A tryptophan near the end of a protein chain is the landmark of our site. It sits on a helix, with glutamates close by and strands and loops alongside. The protein is D,D-heptose 1,7-bisphosphate phosphatase from Myxococcota, possibly just one domain of it, and our binder is a nanobody. Every structure and effect here is a model's prediction, plausible but unverified by experiment.

Here is the target: MIVHVPDRSRLRAGDHPRAALFLDRDGVLMEDVHFARSADDVRVLPRTREALDAVRADFALVVVTNQSGLARGFFDEEALAAMHAKLDEACALDAFYACPHHPEGAVARWASTCACRKPEPGLLLAAAEAHDLALDRSVMIGDAPRDVEAGRRAGVRSLLLENGHSLFEALEWIR

And here is the starting nanobody, our first lead: QVQLQESGGGLVQAGGSLRLSCAASGNTFSISNMGWYRQAPGKEREFVAAISIVGFPFYADSVKGRFTISRDNAKNTVYLQMNSLKPEDTAVYYCASGLRTYWGQGTQVTVSS

This is the structural model for those sequences.
Amino acid sequence: MIVHVPDRSRLRAGDHPRAALFLDRDGVLMEDVHFARSADDVRVLPRTREALDAVRADFALVVVTNQSGLARGFFDEEALAAMHAKLDEACALDAFYACPHHPEGAVARWASTCACRKPEPGLLLAAAEAHDLALDRSVMIGDAPRDVEAGRRAGVRSLLLENGHSLFEALEWIR
Amino acid sequence: QVQLQESGGGLVQAGGSLRLSCAASGNTFSISNMGWYRQAPGKEREFVAAISIVGFPFYADSVKGRFTISRDNAKNTVYLQMNSLKPEDTAVYYCASGLRTYWGQGTQVTVSS
Repeated sequence: MIVHVPDRSRLRAGDHPRAALFLDRDGVLMEDVHFARSADDVRVLPRTREALDAVRADFALVVVTNQSGLARGFFDEEALAAMHAKLDEACALDAFYACPHHPEGAVARWASTCACRKPEPGLLLAAAEAHDLALDRSVMIGDAPRDVEAGRRAGVRSLLLENGHSLFEALEWIR
Repeated sequence: QVQLQESGGGLVQAGGSLRLSCAASGNTFSISNMGWYRQAPGKEREFVAAISIVGFPFYADSVKGRFTISRDNAKNTVYLQMNSLKPEDTAVYYCASGLRTYWGQGTQVTVSS
């Protein structure tokens, strides 16, 4: 997995173990353009910062994302870091956990099965171990069944962000 | 379109219990999050409880430990078991499908002191 922790991350703030809000990237924080390849493809969804600001005192904000475009050779790790830096500038996130793998990938180092590609729970479990996160007080929000299943397998309460609904509406339930 | 029909409301003494039901018609119940909201006279509608498509419950702090949400996908029905009721729980209770895309007509719950 590929991990990015912003310099101004608040992962160490507050009492531990700390509750996390695990967030899918595409279709939850930014427009889903199906294999975003560069920072120019990062378009943050409306009112995302407002929604995150309303809950960041209570949760570590951790992105968990499948990025099989790395395995497919569509972009490299430098482009992924640039996309996440742009997203962090807009959203002020605490960590990014990305799965680069796909068993049918063209890039040999990423062309494998793994424990981190959702619906596998590895991204959530790795973040919880690294940052002392309380999974039983955490929530996963994603826009696909694989996200909800990854949360379920990790013992994390999970919520589907249904089409046409904002993150702002979903966060009402977790306060 | 989804149609939602609440039932099970009524008058109960403080400390008592009620079980609300919400029957959904349509083909999307098993792939939708389901929720309960309430509105007291002169107040805004507020979140009570929700249950995700995979059965994870969420509760407002004011009802946690007293209320239990559940779903039966075979019957297209969501339930709210309300225990240890208080006068401040008096409200019209609404069922919602999705993230508030569809609403039921509401059922009155009145808790007497």

We number sequentially along each chain, without an antibody numbering scheme. The target's tryptophan is Trp173, and the binder meets it with its framework and all three CDR loops. Each mutant is made from the current lead and compared with it.

## Mutant 1: A50V/Y59R

We begin in the binder's CDR2, where Ala50 rests against the target's Trp173 and Tyr59 makes no lasting contact. With A50V/Y59R applied, binding is presumably reduced, so we keep the starting design. The model cannot place this mutant reliably. Valine may crowd the tryptophan, but the new arginine could also be responsible.

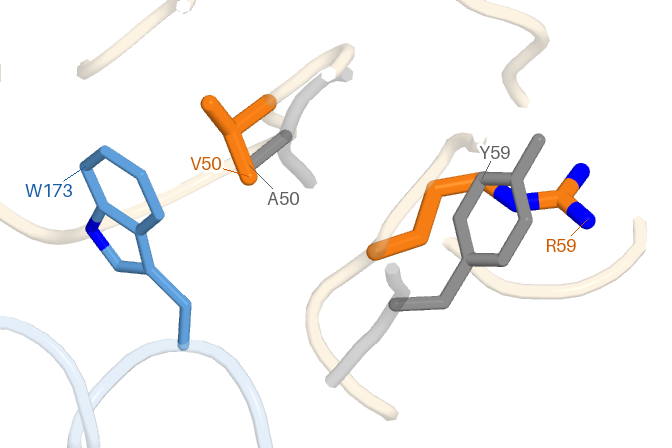
A50V/Y59R near the target's Trp173, with old side chains in gray, new ones in orange and target residues in blue. Throughout, dashed lines are the polar contacts of just the one model drawn; the discussion ignores those that don't recur across predictions.

## Mutant 2: F56E/G98N

The binder's Phe56 lies across the target's Arg152, Val156, Arg157 and Ser158, while Gly98 in CDR3 only grazes Glu162 and Trp173. Under F56E/G98N, predicted affinity moves downward, and we drop both mutations. No dependable binding geometry emerges. A glutamate looks attractive beside arginines, but their long side chains also offer surface for a ring to lie on. Losing that may be the cost, though Asn98 clouds the reading.

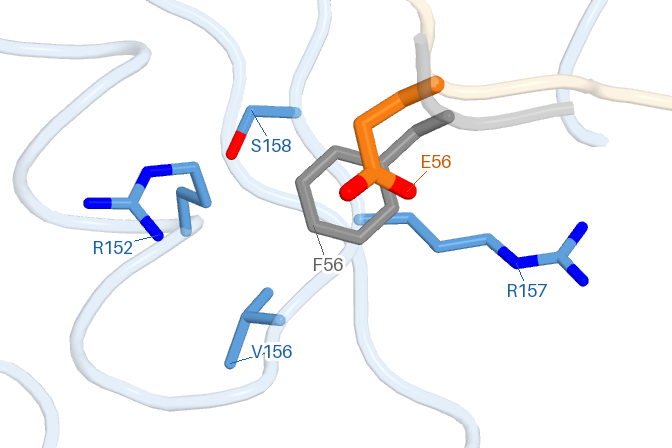
F56E beside the target's Arg152, Val156, Arg157 and Ser158.

## Mutant 3: L99F

In CDR3, Leu99 nestles among the target's Leu161, His165, Ala170 and Trp173, and its backbone hydrogen-bonds to His165. What happens to predicted binding with L99F is that it goes up sharply, and this becomes the current lead. Phe99 touches His165, Glu169, Ala170 and Trp173. The backbone bond and the Leu161 contact drop out, as does the contact between the binder's Phe56 and Val156. A broad, flat ring probably fills the space between histidine and tryptophan better than leucine does.

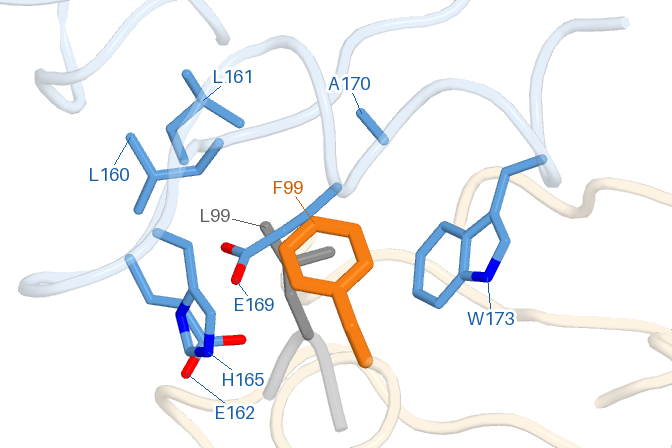
L99F among the target's Leu161, His165, Glu169, Ala170 and Trp173.

## Mutant 4: N33F

Now to CDR1. Asn33 hydrogen-bonds to the target's Leu160 backbone and to Glu162, and leans on Trp173. The N33F change is predicted to hurt binding badly, and we discard it. The model finds no convincing way to seat this mutant. Phenylalanine is much bulkier and cannot make the amide's hydrogen bonds, so it likely leaves polar target groups without a partner.

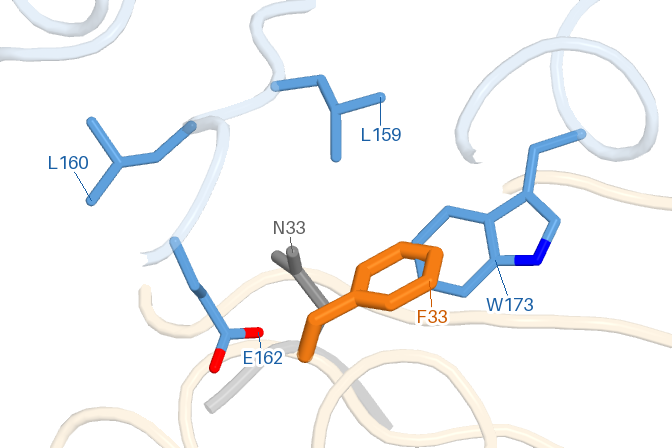
N33F, laid onto the earlier design's pose, with the target's Leu159, Leu160, Glu162 and Trp173.

## Mutant 5: F99L/R100S

Here we undo the binder's Phe99, with its contacts around Trp173, and replace Arg100, which forms a salt bridge to the target's Glu172. With F99L/R100S, computed binding comes out weaker than for the current lead, which stays. Leucine returns to its old neighbors, and Ser100 finds no stable partner. The lost ring and the lost charge may both contribute.

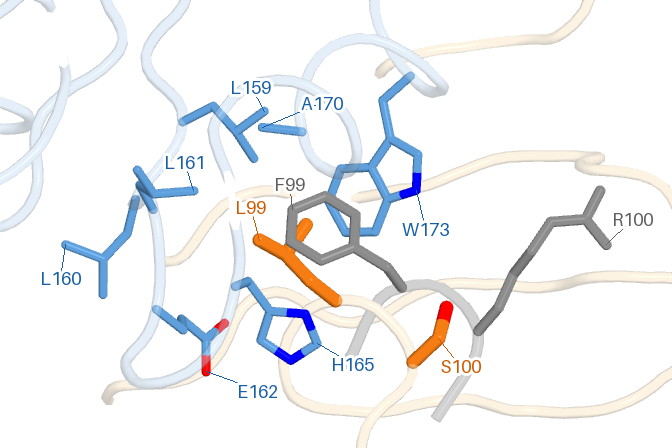
F99L/R100S with the target's Leu161, His165, Ala170 and Trp173.

## Mutant 6: I31Y/M34Y

These CDR1 positions are marginal contacts: Ile31 brushes the target's Glu162, and Met34 brushes Trp173. With I31Y/M34Y applied, binding is presumably enhanced, and both tyrosines join the lead. Tyr31 reaches the target's Pro145, while Tyr34 still hardly meets Trp173. Elsewhere, the binder's Asn33 picks up Leu159, Ile53 picks up Val148, and Phe56 regains Val156. Aromatic rings sit well on proline, and the loops may also settle more snugly, but we cannot credit either mutation alone.

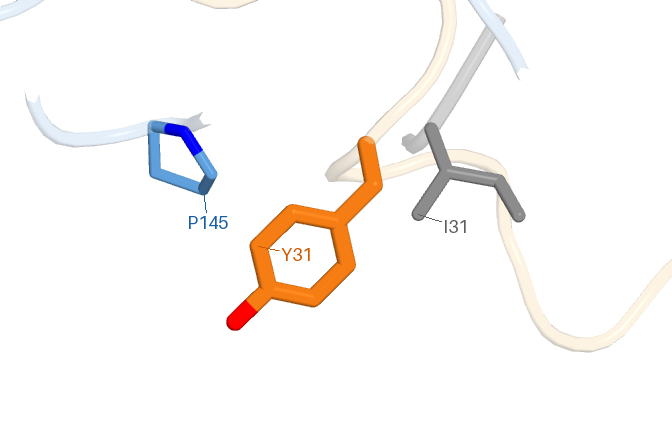
I31Y beside the target's Pro145.

## Mutant 7: F56Y/F99I

The binder's Phe56 covers the target's Arg152 and Val156 through Ser158. Phe99 by now touches Leu159 and Leu161 as well as His165, Glu169, Ala170 and Trp173. Under F56Y/F99I, modelled affinity moves steeply downward, so both phenylalanines stay.

Tyr56 keeps only Val156 and Arg157. Ile99 makes a backbone hydrogen bond to His165 but no longer lies against it or Leu159. The binder's Asn33 loses Leu159 and its backbone bond to Glu162, and Phe58 loses Val139. Such scattered losses suggest that the whole binder sits less well, through either mutation or both.

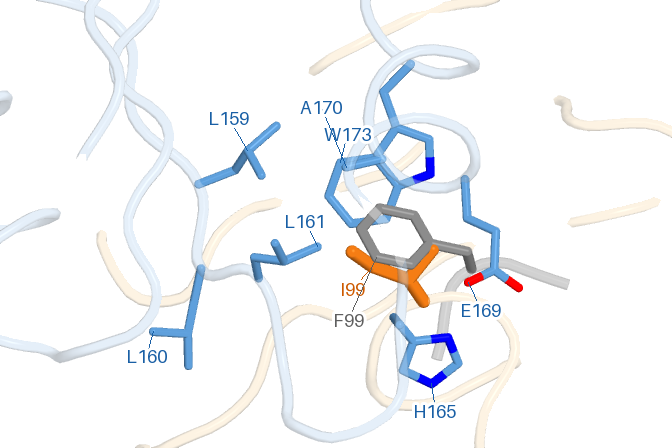
F99I among the target's Leu161, His165, Glu169, Ala170 and Trp173.

## Mutant 8: A50M/R100Y

Recall that the binder's Ala50 touches the target's Trp173, and Arg100 pairs with Glu172. What happens to expected binding with A50M/R100Y is that it goes down a long way, and we set the pair aside. The model cannot settle on a complex. Methionine may be too long for the space beside the tryptophan, and tyrosine has no positive charge to offer the glutamate.

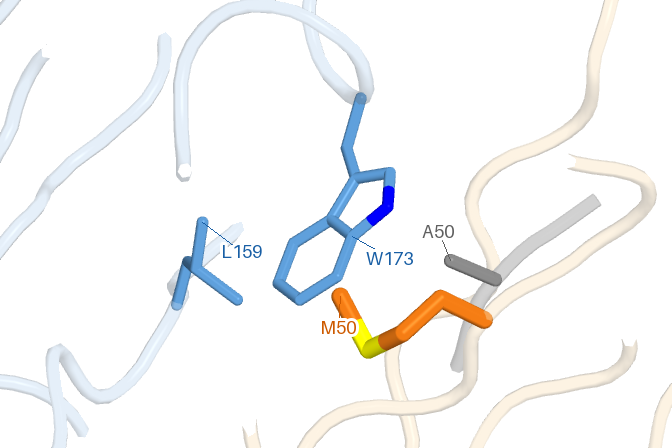
A50M beside the target's Leu159 and Trp173.

## Mutant 9: I53V/G98S

Ile53 in CDR2 contacts the target's Val148 and Leu160, and Gly98 skims Glu162 and His165. The I53V/G98S change is predicted to help binding, and we carry both forward. Val53 keeps only Leu160, and the binder's Asn33 lets go of Leu159. Ser98, however, hydrogen-bonds to Glu162 and rests against His165. A small hydroxyl group suits this polar loop and is a plausible source of the gain, although the two mutations are not tested apart.

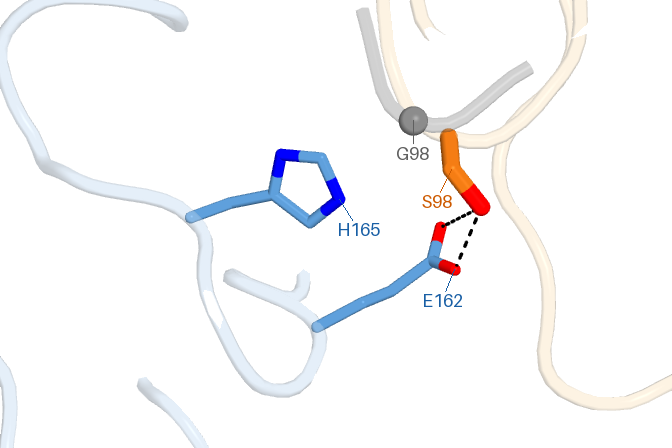
G98S with the target's Glu162 and His165.

## Mutant 10: A50V

This time the binder's Ala50, up against the target's Trp173, changes by itself. With A50V, predicted binding comes out far weaker than for the current lead, so alanine stays. There is no trustworthy placement to inspect, but here valine alone is enough to cause the loss. Together with the earlier valine and methionine mutants, this suggests that the tryptophan leaves room for little more than a methyl group.

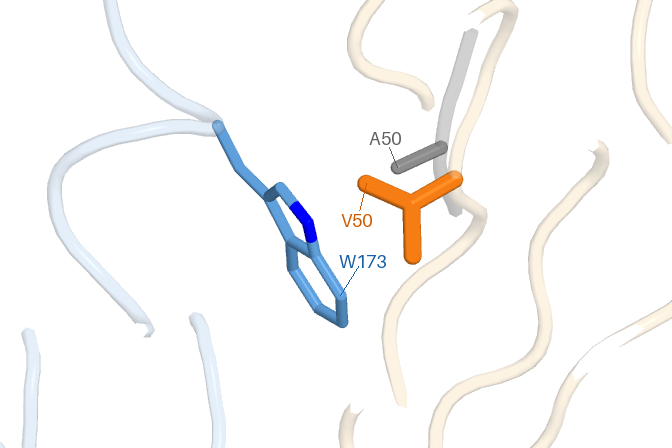
A50V next to the target's Trp173.

## Mutant 11: R100V

Next is a single mutation at the binder's Arg100, the partner of the target's Glu172. With R100V applied, binding is presumably much reduced, and we retain the arginine. Val100 makes no persistent contact with the target. Like serine and tyrosine before it, valine is uncharged, and this acidic stretch of helix seems to call for a long, positive side chain.

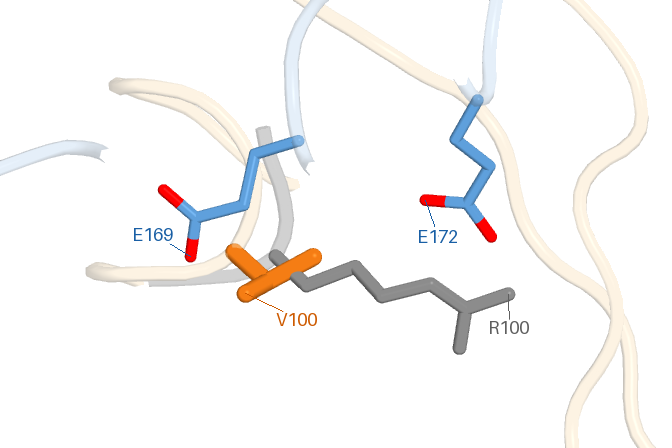
R100V near the target's Glu169 and Glu172.

## Mutant 12: F99S/R100H

The binder's Phe99 fills the hollow formed by the target's Leu161, His165, Glu169, Ala170 and Trp173, and Arg100 holds Glu172. Under F99S/R100H, computed affinity falls a long way, and the lead is unchanged. The model is unsure where this mutant belongs. Serine would leave the hollow largely empty, and histidine, shorter than arginine and mostly neutral, is probably a poor stand-in for the salt bridge.

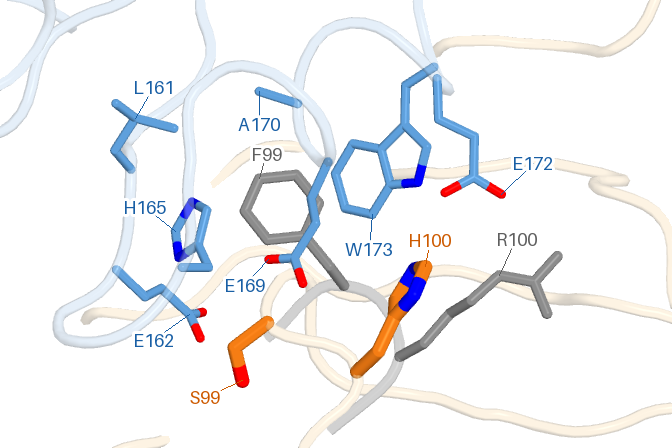
F99S/R100H with the target's Leu161, His165, Glu169, Glu172 and Trp173.

## Mutant 13: S32G/N33D

Back in CDR1, Ser32 makes only glancing contact with the target's Glu162. Asn33 bonds to the Leu160 backbone through its side chain and to Glu162 through its own backbone, and touches Trp173. What happens to predicted binding with S32G/N33D is that it drops markedly, so neither is kept. No reliable complex appears. Aspartate has asparagine's shape, but it lacks the amide hydrogen-bond donor and puts a negative charge near Glu162. Glycine may also loosen the loop.

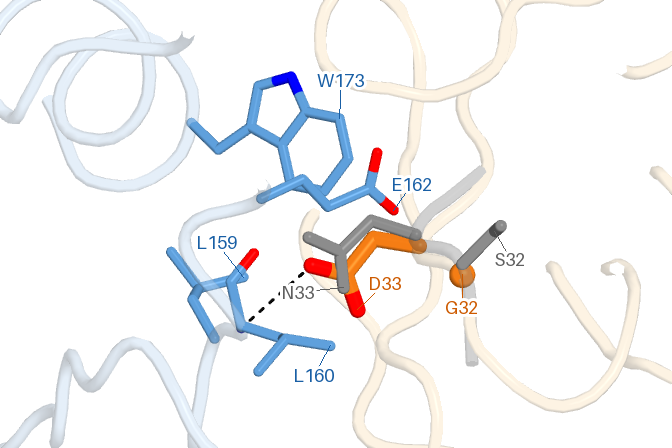
S32G/N33D with the target's Leu159, Leu160, Glu162 and Trp173.

## Mutant 14: Y34L/T101N

The binder's Tyr34 is at the fringe of the target's Trp173, and Thr101 in CDR3 is at the fringe of His165. The Y34L/T101N change is expected to hurt binding, and we pass it over. Leu34 remains peripheral, while Asn101 actually gains a hydrogen bond and close contact with His165. The contacts do not explain this result, a reminder that an added hydrogen bond guarantees nothing.

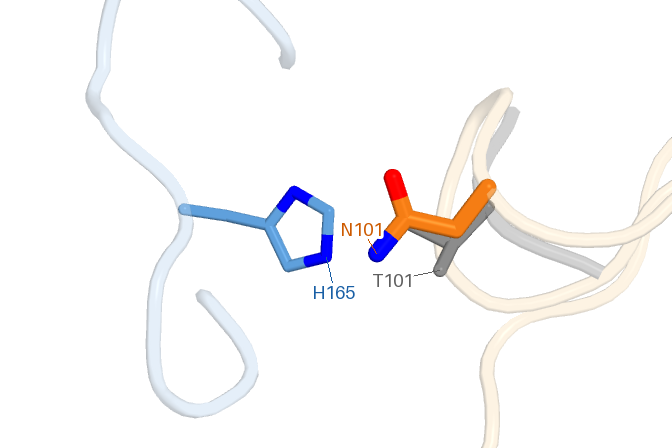
T101N beside the target's His165.

## Mutant 15: F99M

We return to the binder's Phe99, set between the target's His165 and Trp173 and touching Leu161, Glu169 and Ala170. With F99M, modelled binding comes out much weaker than for the current lead, which we keep. Met99 retains all those neighbors except Glu169, and the binder's Ser98 gains a backbone hydrogen bond to His165. Since leucine also falls short, being hydrophobic is apparently not enough here. The ring's flat, rigid shape likely matters.

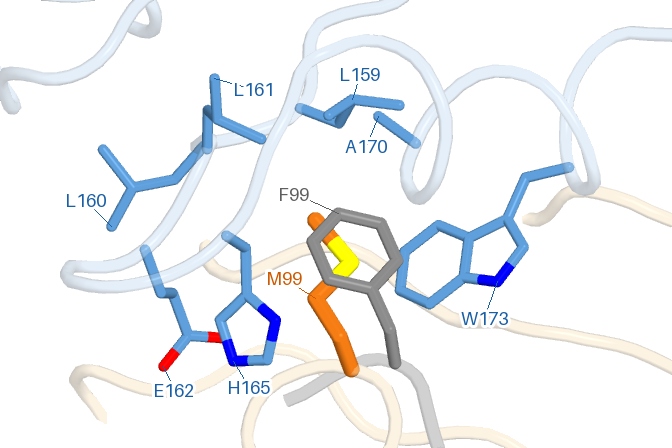
F99M among the target's Leu161, His165, Ala170 and Trp173.

## Mutant 16: S52R/F58W

In CDR2, Ser52 hydrogen-bonds to the backbone of the target's Ser158 and touches Leu159. Phe58 sits among Val139, Arg157, Leu159, Trp173 and Ile174. With S52R/F58W applied, binding is presumably greatly reduced, and both are rejected. The model offers no credible arrangement. Both replacements add bulk where the fit already looks close, and Arg52 would also bring positive charge toward Arg157, so either could be the obstacle.

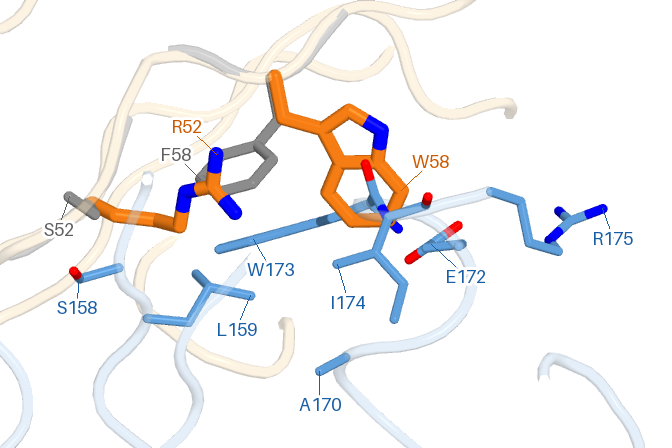
S52R/F58W, laid onto the earlier design's pose, with the target's Ser158, Leu159, Trp173 and Ile174.

## Mutant 17: S32N/S98V

The binder's Ser32 and Ser98 both face the target's Glu162. The first hardly reaches it, while the second hydrogen-bonds to it and lies against His165. Under S32N/S98V, predicted affinity moves far downward, and both serines remain. The binder's position becomes uncertain. Valine removes the hydroxyl and adds a branch in what may be a tight spot, though Asn32 could share the blame.

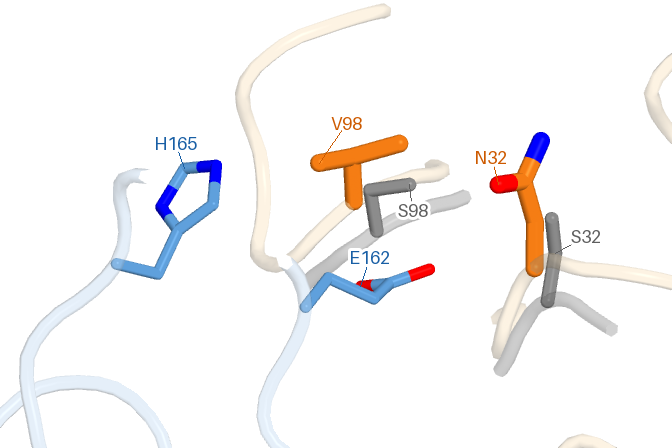
S32N/S98V with the target's Glu162 and His165.

## Mutant 18: S32M/V54A

Ser32 again sits at the edge of the target's Glu162, and Val54 in CDR2 touches the target's Val148. What happens to expected binding with S32M/V54A is that it goes down heavily, so the lead stands. The model cannot position this mutant with any assurance. Alanine may be too short to reach Val148. Every mutant that replaces Ser32 also fares badly, but each has a second mutation, so that serine's role stays unresolved.

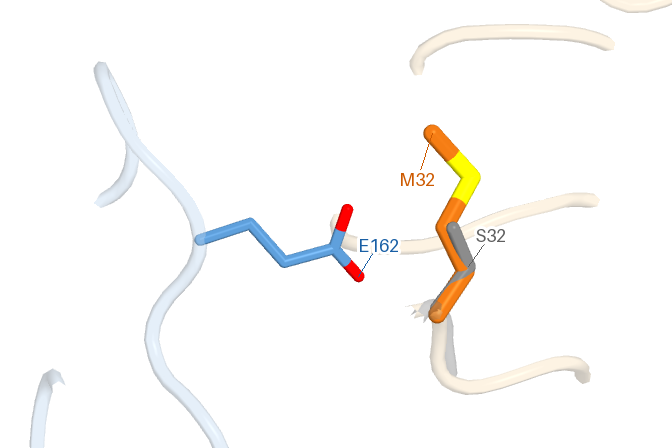
S32M, laid onto the earlier design's pose, near the target's Glu162.

## What this target wants

The best design overall is mutant 9, which carries I31Y/M34Y/I53V/G98S/L99F. It is predicted to bind far better than the starting nanobody, although the model is only moderately sure of its interface.

Here is its sequence: QVQLQESGGGLVQAGGSLRLSCAASGNTFSYSNYGWYRQAPGKEREFVAAISVVGFPFYADSVKGRFTISRDNAKNTVYLQMNSLKPEDTAVYYCASSFRTYWGQGTQVTVSS

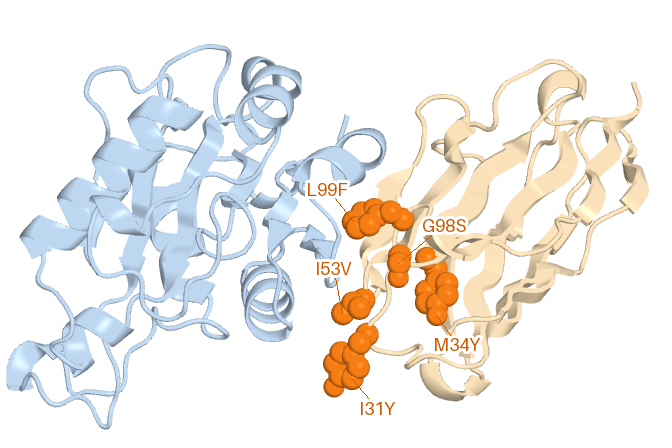
The whole final complex, with the target in pale blue, the binder in pale orange and side chains that differ from the start as orange spheres.

The predictions favor a binder that surrounds the target's Trp173 with aromatic rings. The clearest case is Phe99, which also lies against His165. Phe58 and the framework's Phe47 add packing, Tyr37 hydrogen-bonds to Trp173 and Glu172, and position 50 is best left as small as alanine. Beyond the tryptophan, the binder's Phe56 covers Arg152 and Arg157, while Val53 and Val54 meet Leu160 and Val148. Tyrosines at 31 and 34 are favored as a pair, though neither is a firm contact in the final model.

For the polar contacts, the predictions favor compact hydrogen-bonding residues: the binder's Asn33 and Ser52 against the backbone of the target's strand, and Ser98 against Glu162. They also favor the long, positive Arg100 opposite Glu172.

What they advise against is extra bulk at binder positions 33 and 50, a nonaromatic side chain at 99, and loss of the charge at 100. More tentatively, since the evidence comes from paired mutations, they disfavor an acid at 33 or 56 and larger side chains at 52, 58 and 98.